# Design review of a nanobody against RelE

The target was the bacterial mRNA interferase RelE.

Target sequence: MTSSRKPAEPTEYALEFNAQALKEWGKLGSTIQLQFARKLKERLENPRVEADKLRDMPNCYKIKLRSIGYRLVYEVIDSRLVVTVIAVGKRERSKVYGRAANRL

Starting nanobody, numbered sequentially along the chain: QVQLVESGGGMVQPGGSLRLSCAASGFAFMLRYMSWVRRAPGKGPEWVSTIYWYDGSTNYADSVKGRFTISRDNAKNTLYLQMNSLKPEDTALYYCAAHSGNRGSEHWGQGTQVTVSS

Computed backbone of the complex, before any changes:
């Protein structure tokens, strides 16, 4: 594209959002968004974190914001090298996990 | 839907300055790396600068290093390019681009014209 090449993406996986998850992300406060952003950066280098694998949703994993009760659920799509955020929000009796399961 | 709208272009004399803006909507702006790309008359696209979301780091084409500064404001969903010490060879249509990764989609604005002439 240019006389100098654009630097390669440092993470192997691209990050995408389900349309409903994007709306949920937009409702988060900026402090919560920043905390999730830091964790997502780490997961894009190594997205299959066994300790956070969701039992009943294949290829799905969670990120928890431990002290404030927020959860983010993502799906790993190895064939496309994509991590897709499928739900995010405050954990209210597992509502975020139910929303994620319905969006798969 | 993704929208990228550039503004701030215009005519300027050599040695002058301009600040370009790119207003973004329809995606998680804070989680996308953003670039400026320019197209001079009769030439193909030339990458100018990229800002990464995950650490805020920046990178520049050799032709603009030291003169141009890319920045972003996540609260306003806006990307900026401060262009100083402009030269006639900087004359181009400047595009804002949003990237989702090496294999992901690219989205482009319509561009804003920068003309540097004496």
């Amino acid at each position: 594209m240019t006389s100098s090449r654009k630097p390669a993406e440092p993470t192997e996986y691209a990050l995408e959002f389900n349309a409903q998850a994007l709306k949920e992300w937009g409702k988060l406060g900026s402090t919560i968004q920043l905390q999730f952003a830091r964790k997502l950066k780490e997961r894009l280098e190594n997205p299959r974190v066994e300790a956070d694998k969701l039992r009943d949703m294949p290829n799905c994993y969670k990120i928890k914001l431990r002290s404030i009760g927020y959860r983010l659920v993502y799906e790993v799509i190895d064939s496309r090298l994509v991590v897709t955020v499928i739900a995010v929000g405050k954990r209210e009796r597992s509502k975020v996990y139910g929303r994620a399961a319905n969006r798969l | 839907q993704v929208q990228l709208v550039e503004s701030g272009g215009g005519m300027v004399q050599p040695g002058g300055s301009l600040r370009l803006s790119c207003a973004a909507s329809g995606f998680a702006f804070m989680l996308r790396y953003m670039s400026w790309v320019r197209r001079a008359p009769g030439k193909g696209p030339e990458w100018v600068s990229t800002i990464y979301w995950y650490d805020g780091s920046t990178n520049y084409a050799d032709s603009v290093k030291g003169r141009f500064t890319i920045s972003r404001d996540n609260a306003k969903n806006t990307l900026y390019l401060q262009m100083n010490s402009l030269k006639p060879e900087d004359t181009a249509l400047y595009y804002c681009a949003a990237h989702s990764g090496n294999r992901g989609s690219e989205h482009w604005g319509q561009g804003t014209q920068v003309t540097v002439s004496s």

All structures and changes in binding described here were computed, and none was checked by experiment.

1. The first mutant combined Y33H in CDR1 with G101V in CDR3. In the starting design, which served as the baseline, Y33 lay against target E9, and G101 grazed target E9 and A14. The mutant was predicted to bind less tightly than the baseline and was dropped. V101 met target A14, L15 and E16, but H33 had no lasting partner, the nanobody shifted, and its contacts from Y54 to target P10 and H99 to target K6 were disturbed. Either the smaller ring or the added bulk could have been responsible.

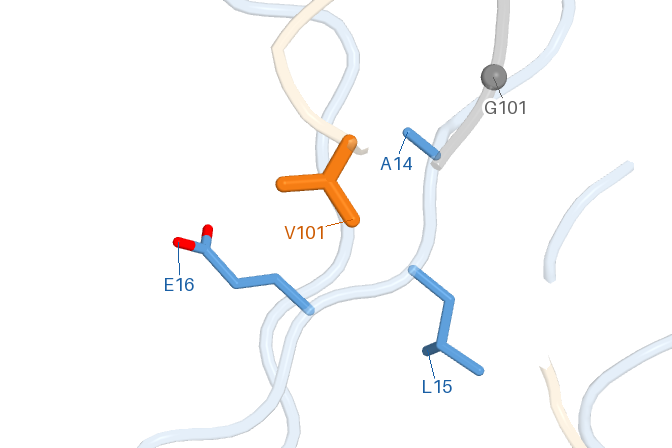
G101V near target A14, L15 and E16, with the old binder laid onto the new pose, the old side chain gray, the new one orange and target residues blue. The close-ups each come from a single predicted structure, whose polar contacts are dashed; the description keeps to bonds found in a majority of the models.

2. D55E lengthened an acidic CDR2 residue that had no regular contact with the target. Predicted binding went down, and D55 stayed. E55 only brushed target K41, suggesting that the extra reach bought no useful charge pairing. The contacts did not explain the decline itself.

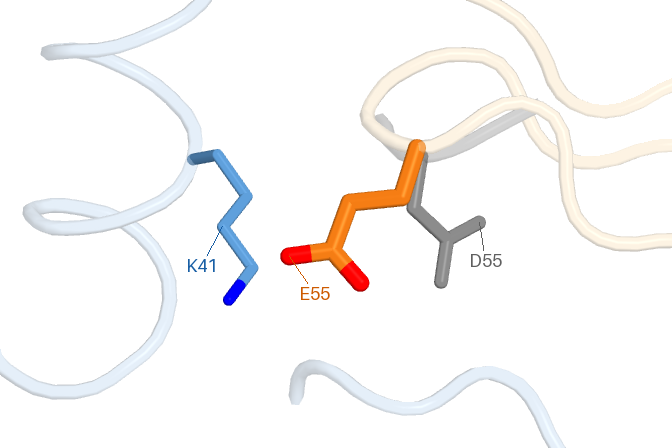
D55E beside target K41.

3. L31F enlarged a CDR1 residue nestled among target L15, F17, W25 and A37. After this mutation, the computed affinity was lower, so L31 was retained. F31 kept those partners and reached target L40, but binder M30 left target L34 and binder H99 lost its hydrogen bond to target K6. The hydrophobic patch apparently accommodated the ring only at a cost to the fit elsewhere.

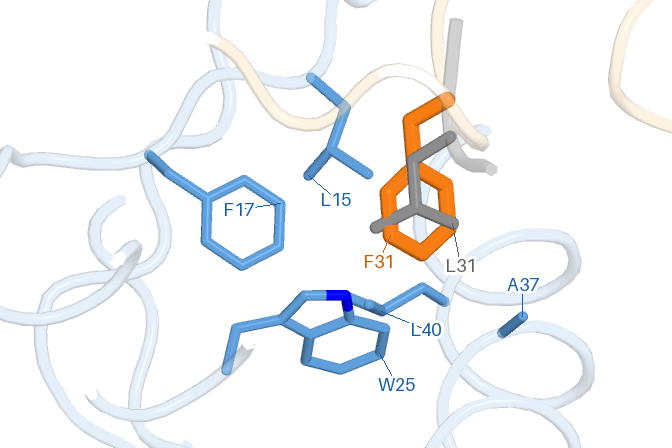
L31F among target L15, F17, W25, A37 and L40.

4. N102R replaced a CDR3 asparagine that rested on target E9 and hydrogen-bonded to its backbone. The modelled complex was tighter, and this mutant became the baseline. R102 formed a salt bridge with target E9, a plausible source of the gain on this acidic stretch of loop. The gain came although binder Y33 left target E9, binder Y54 left target P10, and binder H99 lost its hydrogen bond to target K6.

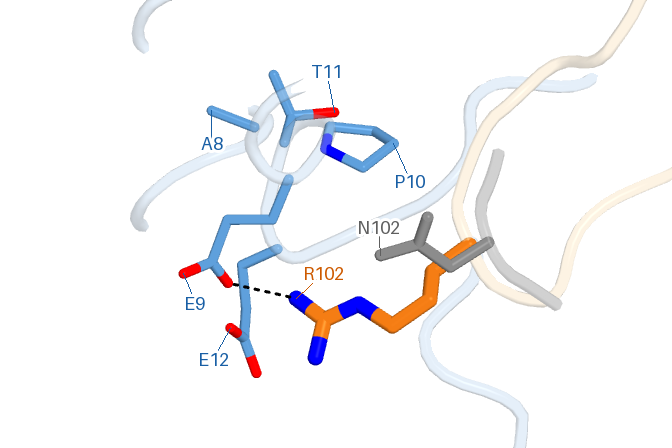
N102R alongside target A8, E9, P10, T11 and E12.

5. M30R and R32F changed CDR1 together. M30 had touched target W25 and Q33, while R32 had a hydrogen bond to the target's L15 backbone and a salt bridge to its E16. Predicted binding fell sharply, and neither mutation was kept. R30 lay against target L34, F32 found no stable partner, and binder S100 and S105 lost their hydrogen bonds to target E16. Placing a charge beside a hydrophobic patch and removing polar bonds could both have contributed.

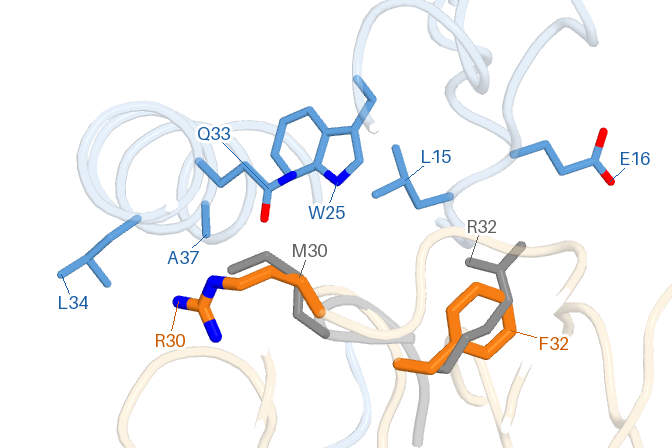
M30R and R32F with target L15, E16, W25, Q33 and L34.

6. R32Y alone replaced the same arginine, with its bonds to target L15 and E16. Afterward, the expected affinity was about the same, and the baseline stood. Y32 made only glancing contact with target L15, and the bonds from binder S100 and S105 to target E16 again disappeared. The network around target E16 therefore seemed dispensable, perhaps because exposed polar groups can bond to water instead.

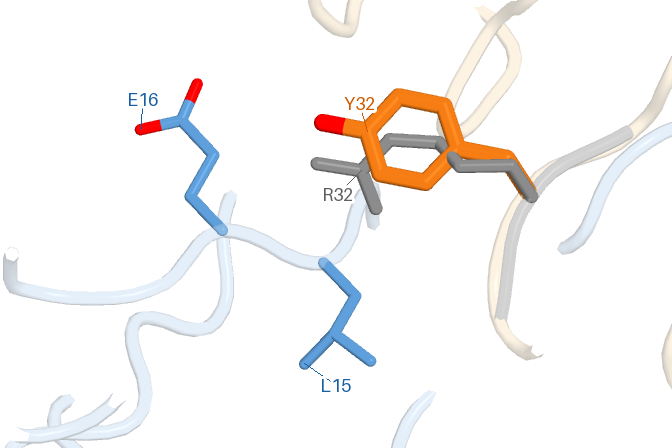
R32Y beside target L15 and E16.

7. G101I and R103I put two isoleucines into CDR3, where G101 had skimmed target P10 and A14, and R103 had leaned on target L81. The mutant was predicted to bind far less tightly and was discarded. I101 made faint contact with target P7, A8 and E9, and I103 lay on target E16. Binder Y33, Y54 and H99 gained contacts, but binder R32 lost its bonds to target L15 and E16. The branched side chains may have distorted CDR3, though their effects could not be separated.

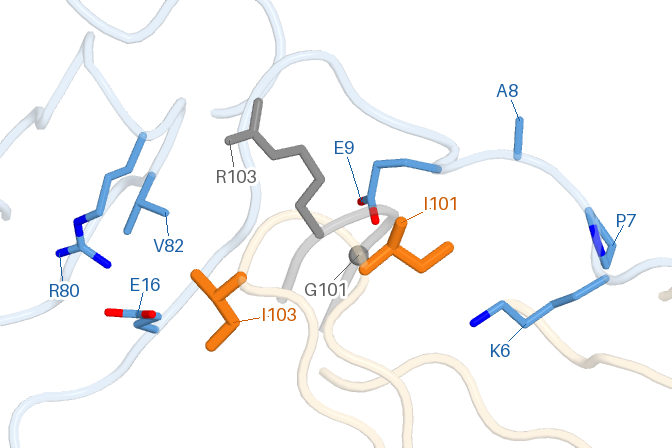
G101I and R103I near target P7, A8, E9 and E16, with the old binder laid onto the new pose.

8. R103F exchanged the arginine resting on target L81 for an aromatic ring. Computed binding stayed roughly level, and the baseline was unchanged. F103 contacted the same leucine, which suggested that this interaction relied on nonpolar surface and did not need a positive charge.

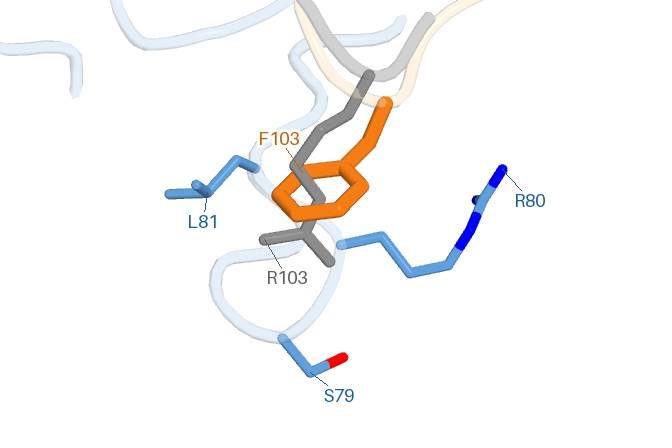
R103F near target S79, R80 and L81.

9. Y54N in CDR2 was paired with S100R in CDR3. Y54 had contacted target T11 and K41, and S100 had hydrogen-bonded to target E16. With both mutations, the predicted affinity was much lower, and the pair was dropped. N54 retained only target K41. R100 formed a salt bridge with target E16 but came near the positive target R80, while binder R32 lost its bonds to target L15 and E16. Repulsion, competition between the binder's arginines and the missing ring were all possible causes.

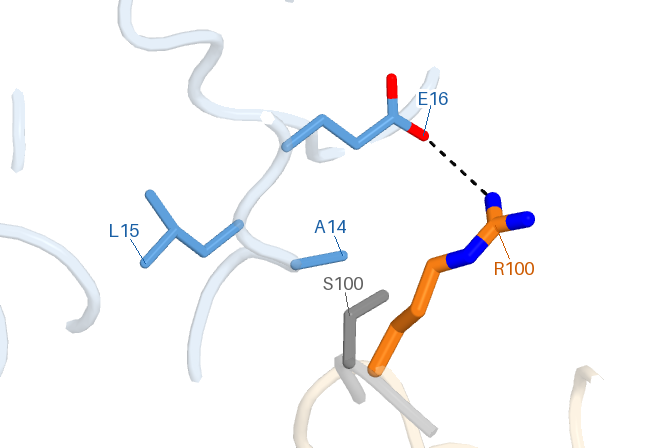
S100R beside target A14, L15 and E16.

10. R32Y returned together with Y33S. R32 had bonded to target L15 and E16, while Y33 had lain on target P10 and hydrogen-bonded to the backbone and side chain of target T11. The complex was predicted to be tighter, and both mutations joined N102R in the baseline. Y32 hydrogen-bonded to the target's L15 backbone, and S33 lightly touched target E9. Binder Y54 regained target P10, binder H99 bonded to target E9, and binder S100 traded target E16 for A14. Since R32Y alone had been neutral on the same baseline, Y33S appeared to make the difference, at least alongside Y32, perhaps by giving neighboring residues room to settle.

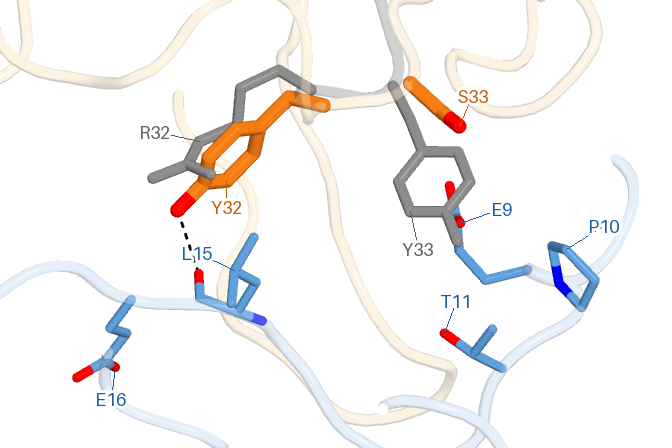
R32Y and Y33S with target E9, P10, T11, L15 and E16.

11. A28W and S35W introduced two tryptophans into CDR1. A28 had sat against target F17, and S35 had been just within reach of target K6. Predicted binding dropped steeply, and both small residues were retained. The mutant could not be placed reliably on the target, so no new contacts could be assigned. Crowding at either position was a reasonable guess, but no more than that.

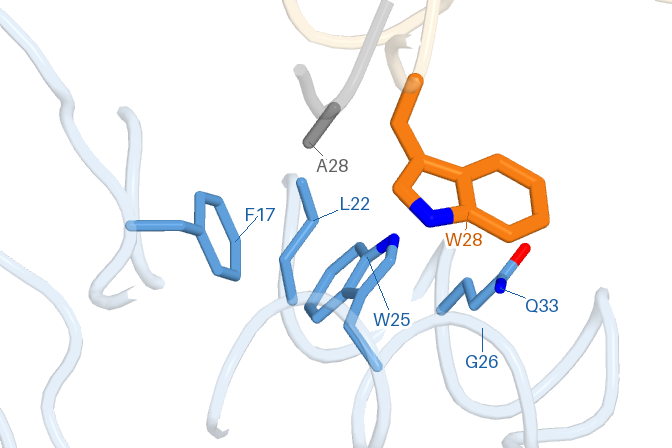
A28W with target F17, L22, W25, G26 and Q33.

12. Y54L and G101L came next. Y54 had rested on target P10 and K41, and G101 had lightly touched target E9 and the stretch from T11 to A14. The modelled complex was far weaker than the baseline, which was kept. L54 contacted target R38 and K41, while L101 reached target L44 and bonded through its backbone to target T11. The nanobody moved, and its framework W47 lost target S4 and P7. The larger residue at binder position 101 may have forced that move, although Y54L could have shared the blame.

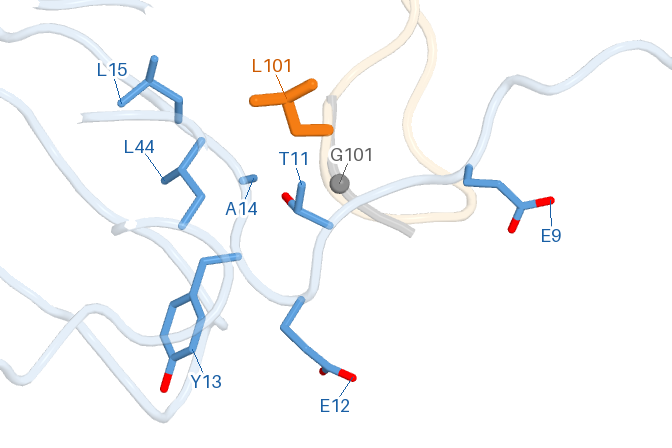
G101L with target E9, T11, A14 and L44.

13. Y52D and G101R added charges in CDR2 and CDR3. Y52 had lain against target P10, and G101 had the same light contacts between target E9 and A14. After these mutations, the computed affinity was much lower, and neither was carried forward. D52 made no sustained contact, R101 lay on target E12 and A14, and the nanobody shifted so that its W47 lost target S4, R5 and K6. This again hinted that binder position 101 had little room, but losing the ring against the proline may also have mattered.

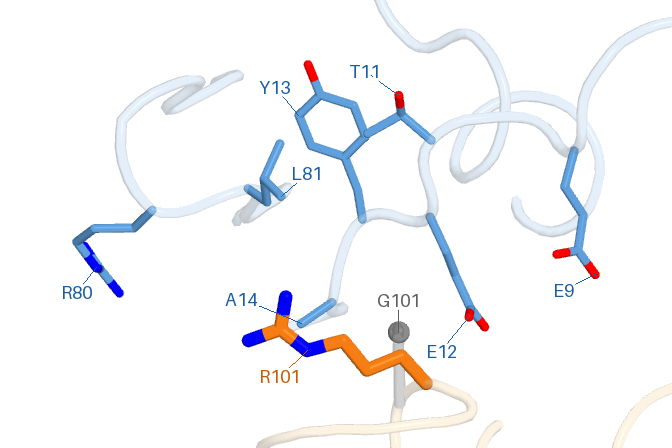
G101R with target E9, T11, E12, Y13 and A14.

14. Y52F was combined with S100D. Y52 had contacted target P10, while S100 had touched target A14 and hydrogen-bonded to the target's L15 backbone. Expected binding went down by a large margin, and the baseline stood. F52 spread along target P7 to P10, and several contacts appeared elsewhere, but D100 sat near the negative target E16. Binder W53 lost target A37, and binder R102 lost its packing and backbone bond with target E9. Repulsion between the acids was a likely contributor, though S100D was not tested alone.

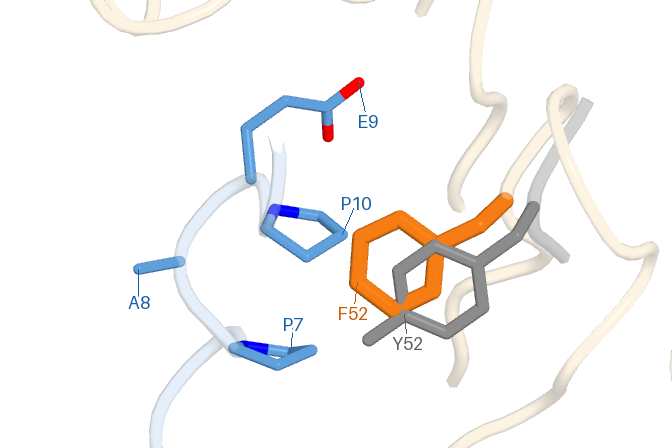
Y52F along target P7, A8, E9 and P10.

15. S100T and R102K were two conservative mutations in CDR3. S100 had engaged target A14 and L15. R102 had lain along target E9, T11 and E12, with hydrogen bonds to the target backbone at E9, P10 and T11. The mutant was predicted to bind less tightly and was set aside. T100 touched target L15 without the hydrogen bond. K102 kept the main-chain bond to target T11 and formed a salt bridge with target E12, but lost the bonds to target E9 and P10. Lysine probably could not reproduce arginine's spread of hydrogen bonds, although either mutation could have caused the decline.

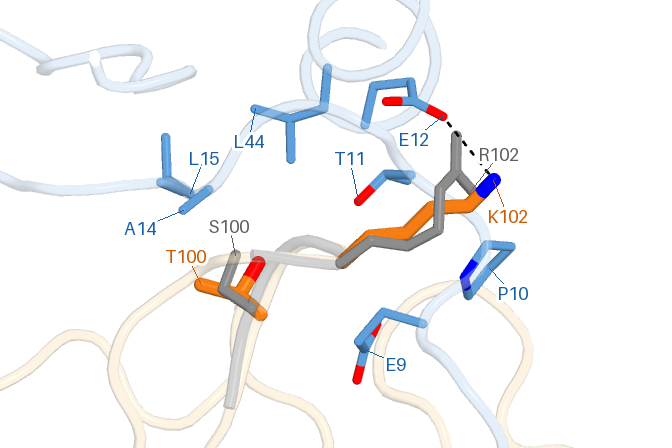
R102K and S100T with target E9, P10, T11, E12, A14 and L15.

16. R103F was tried again, now with E106D in the same loop. R103 had only skimmed target E12 and L81 in this baseline, and E106 had formed a salt bridge with target K6. After the two mutations, the predicted affinity was higher, and both entered the baseline. F103 settled against target E12 and L81, D106 had no persistent contact, and binder H99 lost its hydrogen bond to target E9. Fuller packing by the ring may have helped, but R103F had been neutral on an earlier baseline and E106D was never tested alone, so the credit belonged to the pair.

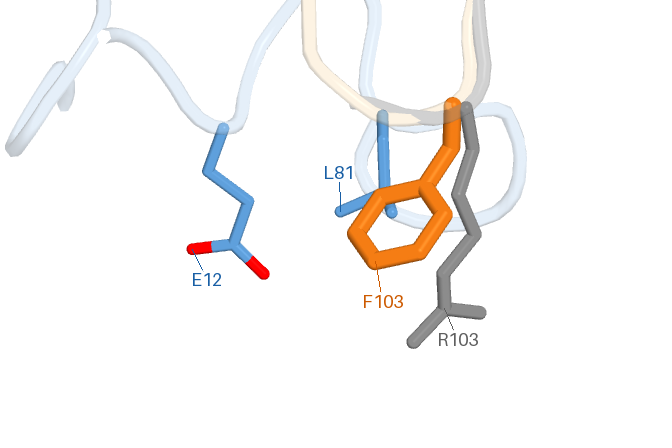
R103F beside target E12 and L81.

17. S100T alone added a methyl group to the serine that touched target A14 and bonded to the target's L15 backbone. Modelled binding went down, and S100 stayed. T100 kept both interactions, binder R102 gained a main-chain bond to target E12, and binder D62 lost its packing against target S3. These contacts offered no clear explanation, but the result suggested that threonine could have accounted for some of the loss in mutant 15.

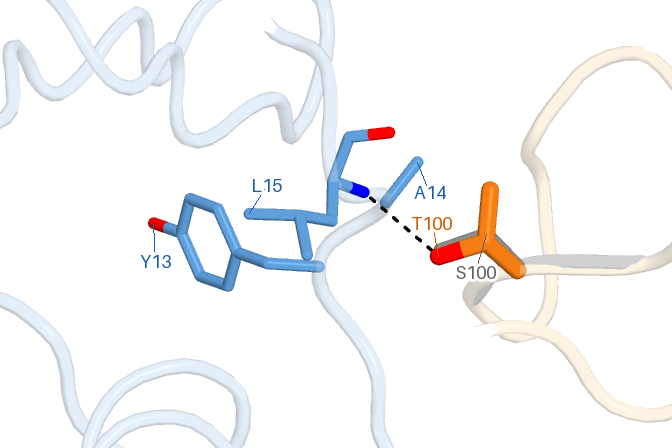
S100T beside target Y13, A14 and L15.

18. Y54F removed the hydroxyl from the CDR2 ring lying against target P10 and K41. The mutant was predicted to bind about as tightly as the baseline, and Y54 was retained. F54 kept both contacts, and binder R102 gained a main-chain bond to target E12. The ring seemed to do the work at this position, with little help from the hydroxyl.

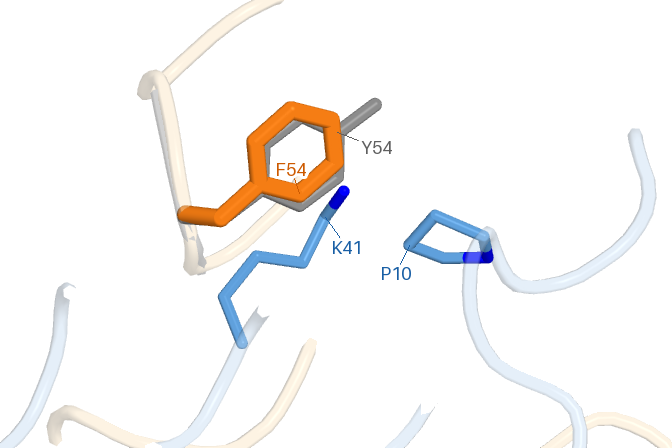
Y54F beside target P10 and K41.

The best design overall was mutant 16, which carried R32Y, Y33S, N102R, R103F and E106D. It was predicted to bind far more tightly than the starting nanobody, and its interface was modelled with confidence.

Final sequence: QVQLVESGGGMVQPGGSLRLSCAASGFAFMLYSMSWVRRAPGKGPEWVSTIYWYDGSTNYADSVKGRFTISRDNAKNTLYLQMNSLKPEDTALYYCAAHSGRFGSDHWGQGTQVTVSS

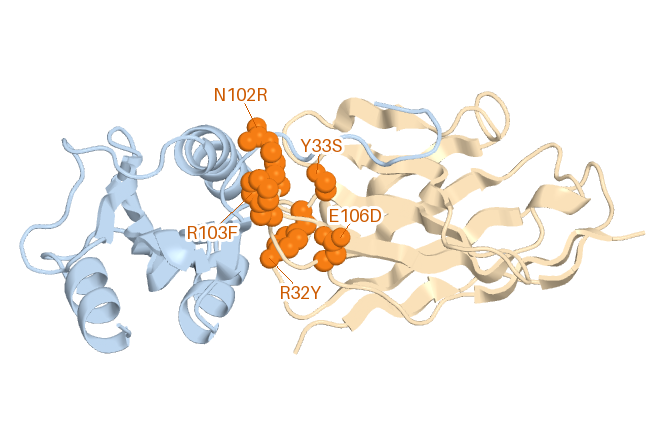
The whole final complex, with the target pale blue, the binder pale orange and the side chains that differ from the start as orange spheres.

Taken together, the predictions favored a binder that held RelE's N-terminal loop with aromatic rings and backbone hydrogen bonds. Binder W47 covered target S4 to P7, binder Y52 and Y54 met target P10, and binder R102 ran along target E9 to E12. Arginine at 102 was the only mutation to improve predicted binding on its own. Nearby, the models preferred a small serine at binder position 33 alongside Y32, and accepted either tyrosine or phenylalanine at 54.

On the target's strands and helices, the favored design combined modest hydrophobic side chains with polar anchors. Binder A28, M30 and L31 covered the patch around target F17 and W25, with leucine preferred to phenylalanine at 31, and binder W53 lay on target A37 and K41. Binder Y32 and S100 bonded to the target's L15 backbone, with serine preferred even to threonine at 100. Binder F103, against target E12 and L81, was favored in company with D106. Salt bridges to target K6 and E16 appeared unnecessary.

The predictions disfavored D55E and every mutant that replaced binder G101, put a charge at 30 or 100, removed the ring at 52 or 54, or placed tryptophans at 28 and 35. Apart from D55E, those warnings came from double mutants, so they did not establish the cost of each mutation alone. Added contacts were a poor guide by themselves, and the mutants that gained them while shifting the whole nanobody were all predicted to bind less tightly.